Target, an HNH domain-containing protein: MTDKELDHYNKQQYKKMLAKIKEDSGCVDCGISNHIILDFDHIRDKKYNVSRMIHDGFSWKAIKKEIEKCEVVCANCHRIRTHNRLAG

Starting binder, a nanobody: QVQLQESGGGLVQAGGSLRLSCAASGGTVKFAYMAWFRQAPGKAREFAAGISVRTGSTDYEDSVKGRFTISRDNAKNTMYLQMNSLKPEDTAVYYCAAPRFIFSDNLADEDNYDYWGKGTQVTVSS

The predicted pose of the binder on its target:
């Protein structure tokens, strides 16, 4: 397996692992578990955008560390949270 | 700094019952799974029971199936372990534990757990 093929394989595995993590958690606000509409919402100390970390070549260890700062929320609840933060 | 706090341990005669509680305090971390581990004198700490917060699905170690019942009150963020038909071999320190996220299917492996209580002693006399 070439280095490029191994990198592609690892990225695909990390995507599957994130999907399972989101599904196991479900949206903390409403409970929906469809990973396709679930996001990681930072609740502290954001360093990276989790959705881009796999594409940007981060290790799984780094991805785990960043998602530990997050809650899982669906797109609708995430939008509501964002609105409420701005409305202050 | 999230803290897990066990209560309900004590001394009980064989055949008796105890109910353990685990409450989370000191933070806003929401757990996807919570578990009880136990450590008998001179032995490794071992998984006893666990519960999925989202689904309510339960897991039990074979030696406690049918005797122990794990449950959770999501509104109170509290997990319970009802222990019936207690035996001297159930004597152990019981620990409440939770992972931050479920990164592995092996939920019996204590290395996957990030938050631990201080433990509560359960002693079953013959």
């Amino acid at each position: 397996m070439t280095d490029k093929e191994l990198d592609h394989y690892n990225k695909q595995q990390y995507k599957k692992m994130l999907a399972k993590i989101k599904e196991d958690s479900g949206c903390v606000d409403c409970g929906i578990s469809n990973h396709i509409i679930l996001d990681f919402d930072h609740i502290r100390d954001k360093k990276y955008n989790v959705s881009r970390m796999i594409h940007d070549g981060f290790s799984w260890k780094a991805i785990k560390k960043e998602i530990e700062k997050c809650e899982v929320v669906c797109a609708n609840c995430h939008r509501i949270r964002t609105h409420n933060r701005l409305a202050g | 700094q999230v803290q897990l706090q066990e209560s309900g341990g004590g001394l009980v005669q064989a055949g008796g019952s105890l109910r353990l509680s685990c409450a989370a305090s000191g933070g806003t971390v929401k757990f996807a799974y919570m578990a009880w581990f136990r450590q008998a004198p001179g032995k490794a700490r071992e998984f006893a029971a666990g519960i999925s917060v989202r689904t309510g699905s339960t897991d039990y170690e074979d030696s406690v199936k049918g005797r122990f019942t794990i449950s959770r009150d999501n509104a109170k963020n509290t997990m319970y372990l009802q222990m019936n038909s207690l035996k001297p071999e159930d004597t152990a320190v019981y620990y409440c534990a939770a992972p931050r996220f479920i990164f592995s299917d092996n939920l019996a492996d204590e290395d996957n757990y990030d938050y631990w209580g201080k433990g509560t002693q359960v002693t079953v006399s013959s």

The site spans the target's helical residues I21, D24, S25, W60, K64, I67 and E68, strand residues F40 and C70 to V72, and loop residues including V28, G31 and S33. Numbering is sequential along each chain, without an antibody scheme. All structures and outcomes here are computed, and only experiments could confirm them. Each trial edits the template, meaning the best design so far.

Trial 1. What happens with K to D at position 30 in CDR1 and F to H at position 103 in CDR3? K30 rests against target V28, while F103 contacts target I21, W60, K64 and I67.

Result: The variant is predicted to bind worse, and its placement is uncertain. Histidine may suit this largely nonpolar patch poorly, though the charge reversal at 30 could also be responsible.

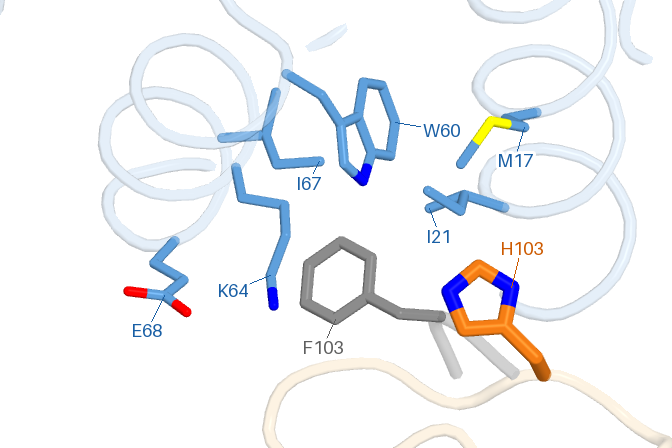
F to H at 103 near target I21, W60, K64 and I67, with the old side chain gray, the new one orange and target residues blue. Throughout, dashed lines are the polar contacts of just the one model drawn; the discussion ignores those that don't recur across predictions.

Trial 2. Binder R100 hydrogen-bonds to the backbone of target C70, and neighboring I102 lies against target D24. How do R to H at position 100 and I to N at position 102 fare?

Result: They are expected to reduce affinity, and no reliable pose emerges. Histidine may lack arginine's reach, and asparagine offers less nonpolar surface than isoleucine.

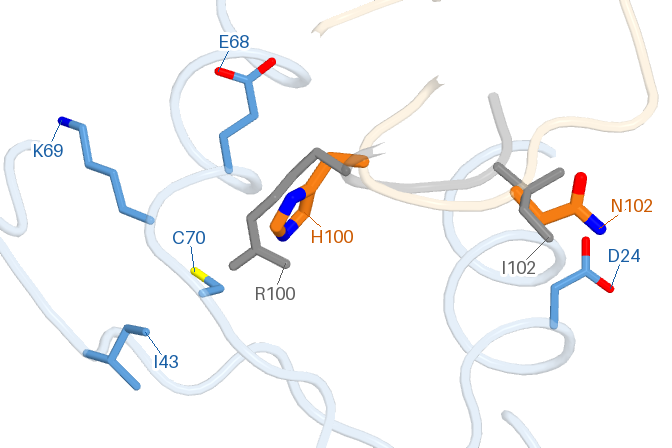
R to H at 100 and I to N at 102, with target D24, E68 and C70.

Trial 3. What follows from V to S at position 29 and K to R at position 30? V29 has no stable target contact, and K30 touches target V28.

Result: This pair is predicted to strengthen binding and enters the template. R30 keeps the V28 contact and adds a hydrogen bond to its backbone, while binder R54 now leans on target E23. S29 has no regular partner, so arginine's extra hydrogen-bond donors are a plausible, unproven explanation.

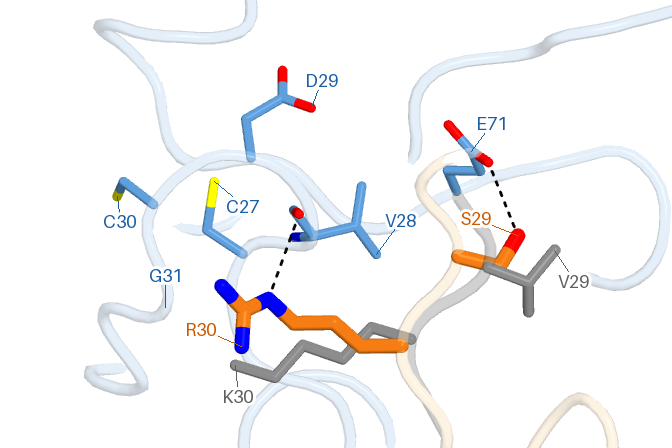
V to S at 29 and K to R at 30, with target C27, V28 and E71.

Trial 4. Binder T28 grazes target V28 and E71, and S29 makes no lasting contact. What about T to I at position 28 with S to D at position 29?

Result: The design is inferior by the score and cannot be placed with confidence. Aspartate might be repelled by target E71, and isoleucine removes a hydroxyl near it.

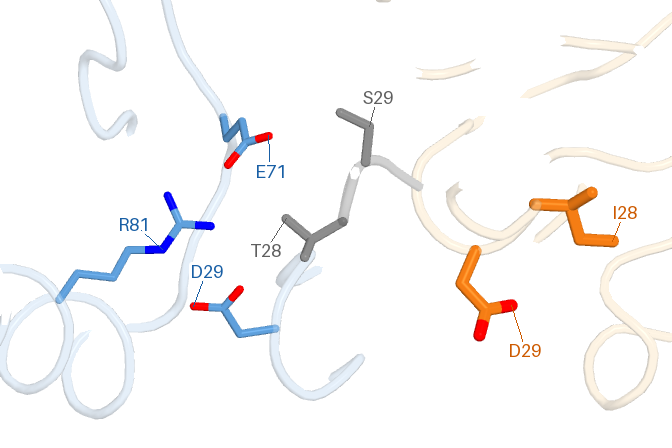
T to I at 28 and S to D at 29, with target D29, E71 and R81.

Trial 5. What does I to W at position 102 do, where the isoleucine sits against target D24?

Result: It is predicted to be very harmful, leaving no dependable pose. The large indole ring probably does not fit the space beside D24.

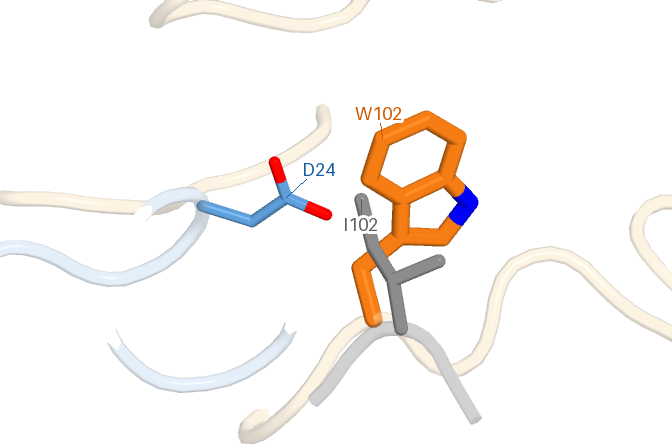
I to W at 102, beside target D24.

Trial 6. Binder F101 contacts target I21, I67 and V72, and I102 meets target D24. How does the design respond to F to Y at position 101 and I to T at position 102?

Result: It is predicted to bind far worse, with its position unresolved. Both edits add hydroxyls, which may be costly to bury without a partner.

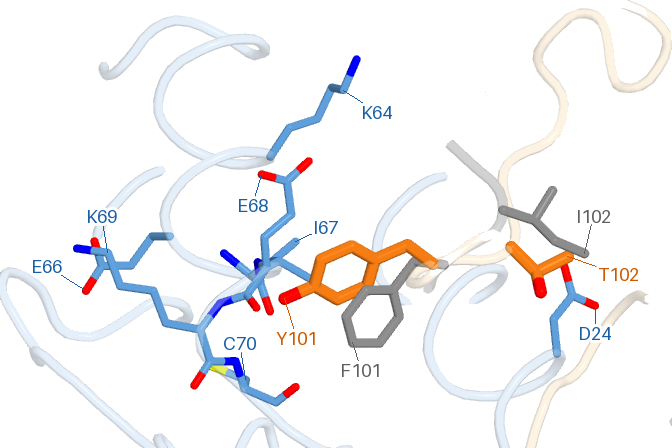
F to Y at 101 and I to T at 102, with target D24, I67 and E68.

Trial 7. What is the effect of S to Y at position 52, a CDR2 residue with no consistent target contact?

Result: Predicted binding is about the same, so the template stays. Y52 finds no steady partner either. Binder T28 gains a hydrogen bond to target E71, and R54 trades its packing on target E23 and salt bridge with D24 for contacts with S33. These shifts may cancel.

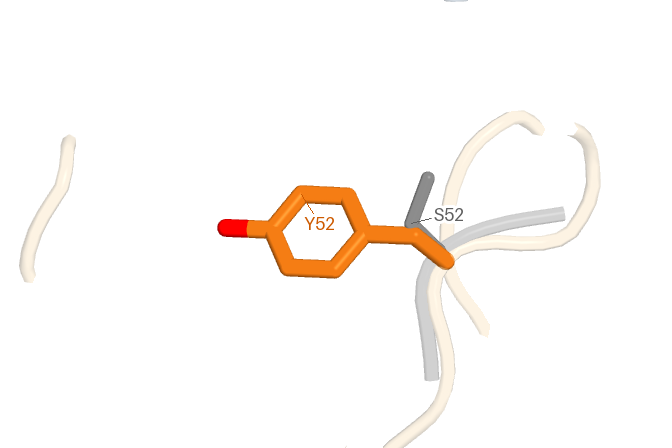
S to Y at 52, with no target residue close enough to draw.

Trial 8. Binder R30 touches target V28 and bonds to its backbone, while F103 covers target I21, K64, I67 and E68. What comes of R to K at position 30 and F to M at position 103?

Result: The pair is predicted to be harmless but brings no gain, and is not kept. K30 only brushes V28, and M103 retains just I21 and K64. Contacts elsewhere are both lost and gained, and new ones, such as binder F101 against target F40, may compensate.

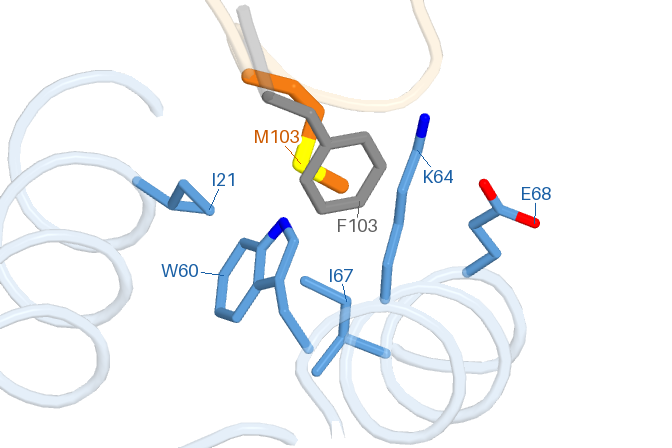
F to M at 103, with target I21, K64, I67 and E68.

Trial 9. How do R to V at position 54 and R to N at position 100 fare? R54 forms salt bridges with target E23 and D24 and bonds to the E23 backbone. R100 bonds to the backbone of target C70.

Result: They are expected to reduce affinity sharply, and the model settles on no clear pose. Valine's side chain cannot hydrogen-bond, and asparagine may be too short to replace R100.

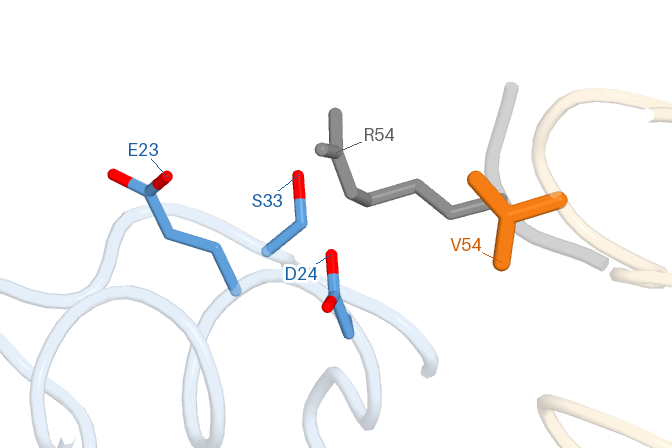
R to V at 54, with target E23, D24 and S33.

Trial 10. What does R to V at position 100 do alone, given the arginine's hydrogen bond to the backbone of target C70?

Result: It is predicted to weaken binding, and the pose becomes unreliable. This single edit shows that R100 matters in the model, probably because it can reach a backbone carbonyl and donate a hydrogen bond.

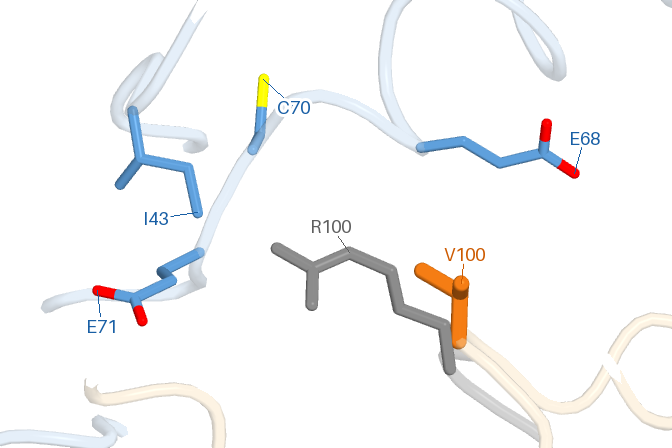
R to V at 100, with target E68, C70 and E71.

Trial 11. Binder R54 pairs with acidic target E23 and D24 and bonds to the E23 backbone, whereas P99 has no stable contact. What happens with R to N at position 54 and P to I at position 99?

Result: The variant is superior by the score and becomes the template. N54 keeps the backbone bond, and binder R30 gains one to the backbone of target S25. The salt bridges appear dispensable. I99 stays off the target but could alter the shape of CDR3, so neither edit earns sole credit.

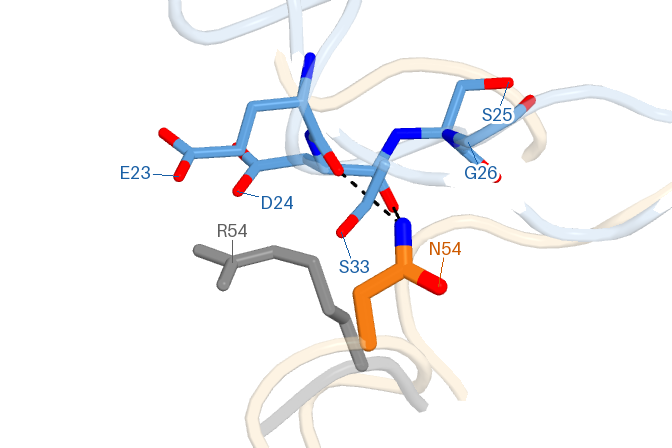
R to N at 54, with target E23, D24 and S25.

Trial 12. What about F to P at position 31 in CDR1 and V to I at position 53 in CDR2, where neither old residue regularly touches the target?

Result: These edits are expected to enhance affinity and are carried forward. Neither makes a steady contact, but binder N54 now rests on target S25 and moves its backbone bond from target E23 to G31. The benefit may come indirectly, through loop shape.

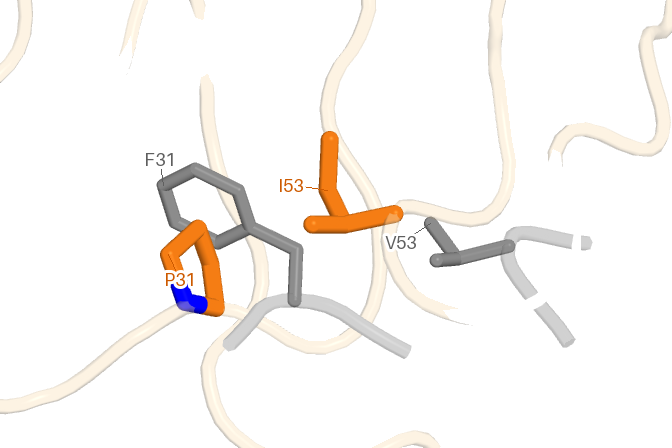
F to P at 31 and V to I at 53, with no target residue near enough to show.

Trial 13. Binder N54 touches target S25 and bonds to the G31 backbone, and F103 contacts target I21, K64, I67 and E68. What follows from N to S at position 54 and F to Y at position 103?

Result: The design is predicted to bind worse. S54 bonds instead to the backbone of target E23 and D24. Y103 loses I67 but hydrogen-bonds to E68, with which binder R100 also forms a salt bridge. The new polar links apparently do not repay the lost contacts.

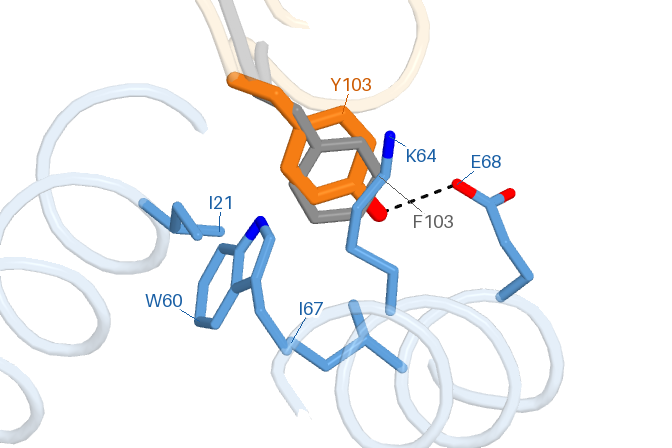
F to Y at 103, with target I21, K64, I67 and E68.

Trial 14. How do R to P at position 30 and R to S at position 100 compare with the template? R30 bonds to the target backbone at S25 and C27, and R100 does so at E68 and C70.

Result: The variant is far inferior by the score. P30 merely touches target V28, S100 has no lasting contact, and binder N54 slips from target G31 back to E23. Losing both arginines' backbone bonds is the likely cause.

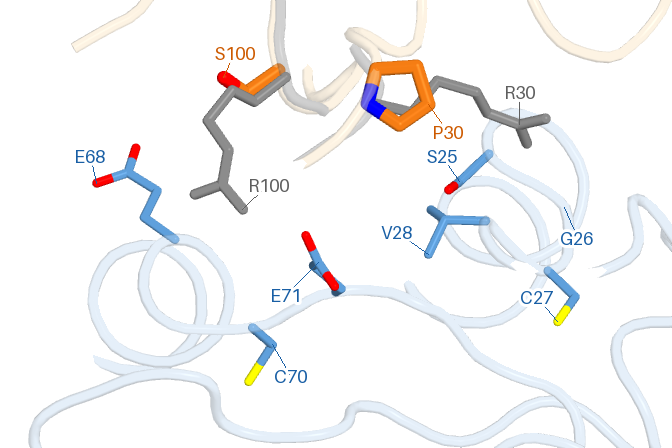
R to P at 30 and R to S at 100, with target S25, C27, E68 and C70.

Trial 15. In the template, S29 touches and hydrogen-bonds to target E71, and R30 bonds to the backbone of target S25 and C27. What do S to L at position 29 and R to L at position 30 do?

Result: They are predicted to weaken binding greatly. L29 lies against target V28, L30 finds no regular partner, and binder N54 loses its bond to target G31. Nonpolar side chains seem unable to replace this hydrogen-bond network.

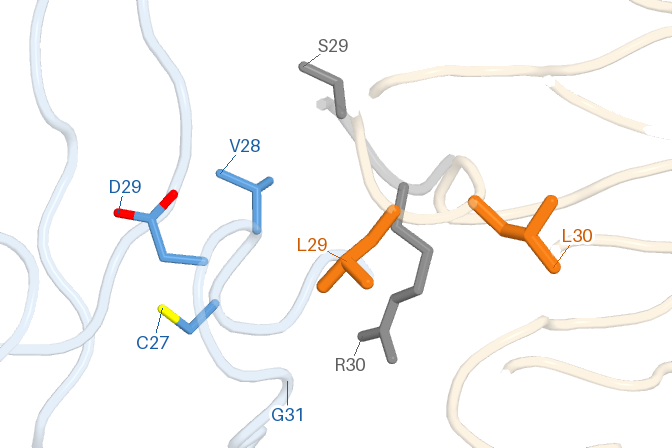
S to L at 29 and R to L at 30, with target C27, V28 and G31.

Trial 16. What comes of N to R at position 54 and S to T at position 57? N54 engages target S25 and the G31 backbone, while S57 has no stable contact.

Result: The pair is predicted to be harmful. R54 bonds to the backbone of target E23 and touches S33, and T57 stays off the target. Compact asparagine may fit this loop better, though the threonine's role is not isolated.

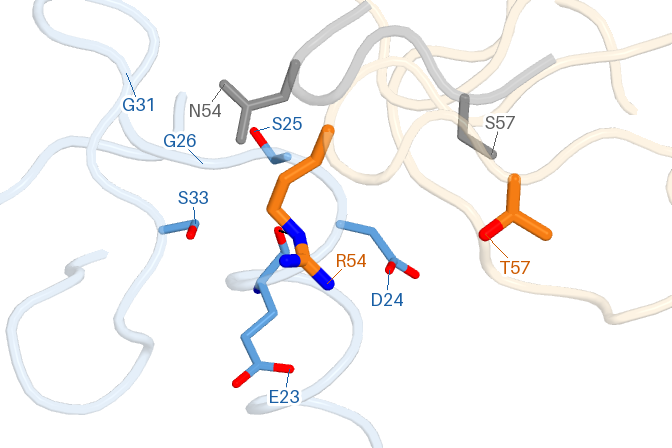
N to R at 54 and S to T at 57, with target E23, S25, G31 and S33.

Trial 17. Binder A32 only skims target D24 and S25. What does A to T at position 32 do?

Result: It is predicted to be helpful and joins the template. T32 sits firmly against both residues, suggesting that the slightly larger side chain fills a gap.

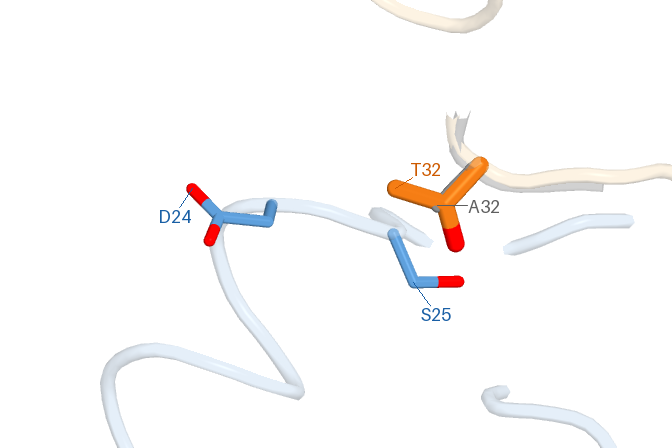
A to T at 32, with target D24 and S25.

Trial 18. Binder S52 lightly touches target D24, and D105 forms a salt bridge with target K20. What happens with S to Y at position 52 and D to P at position 105?

Result: The variant is predicted to bind better, and both edits are kept. Y52 lies against D24, while P105 gives up the salt bridge and makes no steady contact. Tyrosine made no difference in trial 7, so it may need the intervening edits, or proline may help by stiffening CDR3.

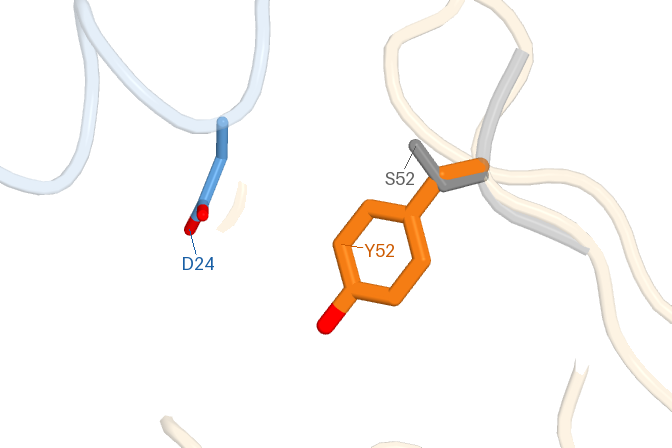
S to Y at 52, beside target D24.

This design is the overall best, with a confidently modelled interface, and is predicted to bind far better than the start: QVQLQESGGGLVQAGGSLRLSCAASGGTSRPTYMAWFRQAPGKAREFAAGIYINTGSTDYEDSVKGRFTISRDNAKNTMYLQMNSLKPEDTAVYYCAAIRFIFSPNLADEDNYDYWGKGTQVTVSS

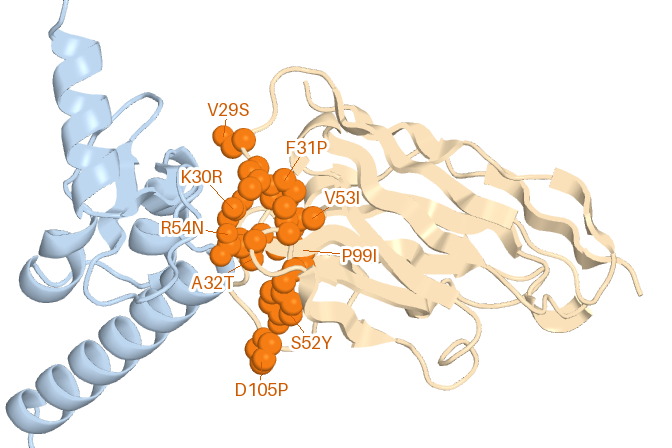
The final complex, with the target pale blue, the binder pale orange and side chains that differ from the start as orange spheres.

For this target, the predictions favor nonpolar CDR3 side chains, F101 and F103, over the patch around target I21 and I67, with methionine tolerated at 103 in one pairing. They favor hydrogen-bond donors aimed at the target backbone: R100 at E68 and C70, R30 at S25, and compact N54 at G31. Binder S29 supplies a small polar partner for target E71, while T32, Y52 and I102 fit around target D24. The salt bridges from positions 54 and 105 appear expendable.

The clearest things to avoid are replacing R100 and putting a bulky ring at 102. Paired edits also argue, less directly, against polar substitutions at 101 to 103 and against acidic or nonpolar side chains at 29 and 30.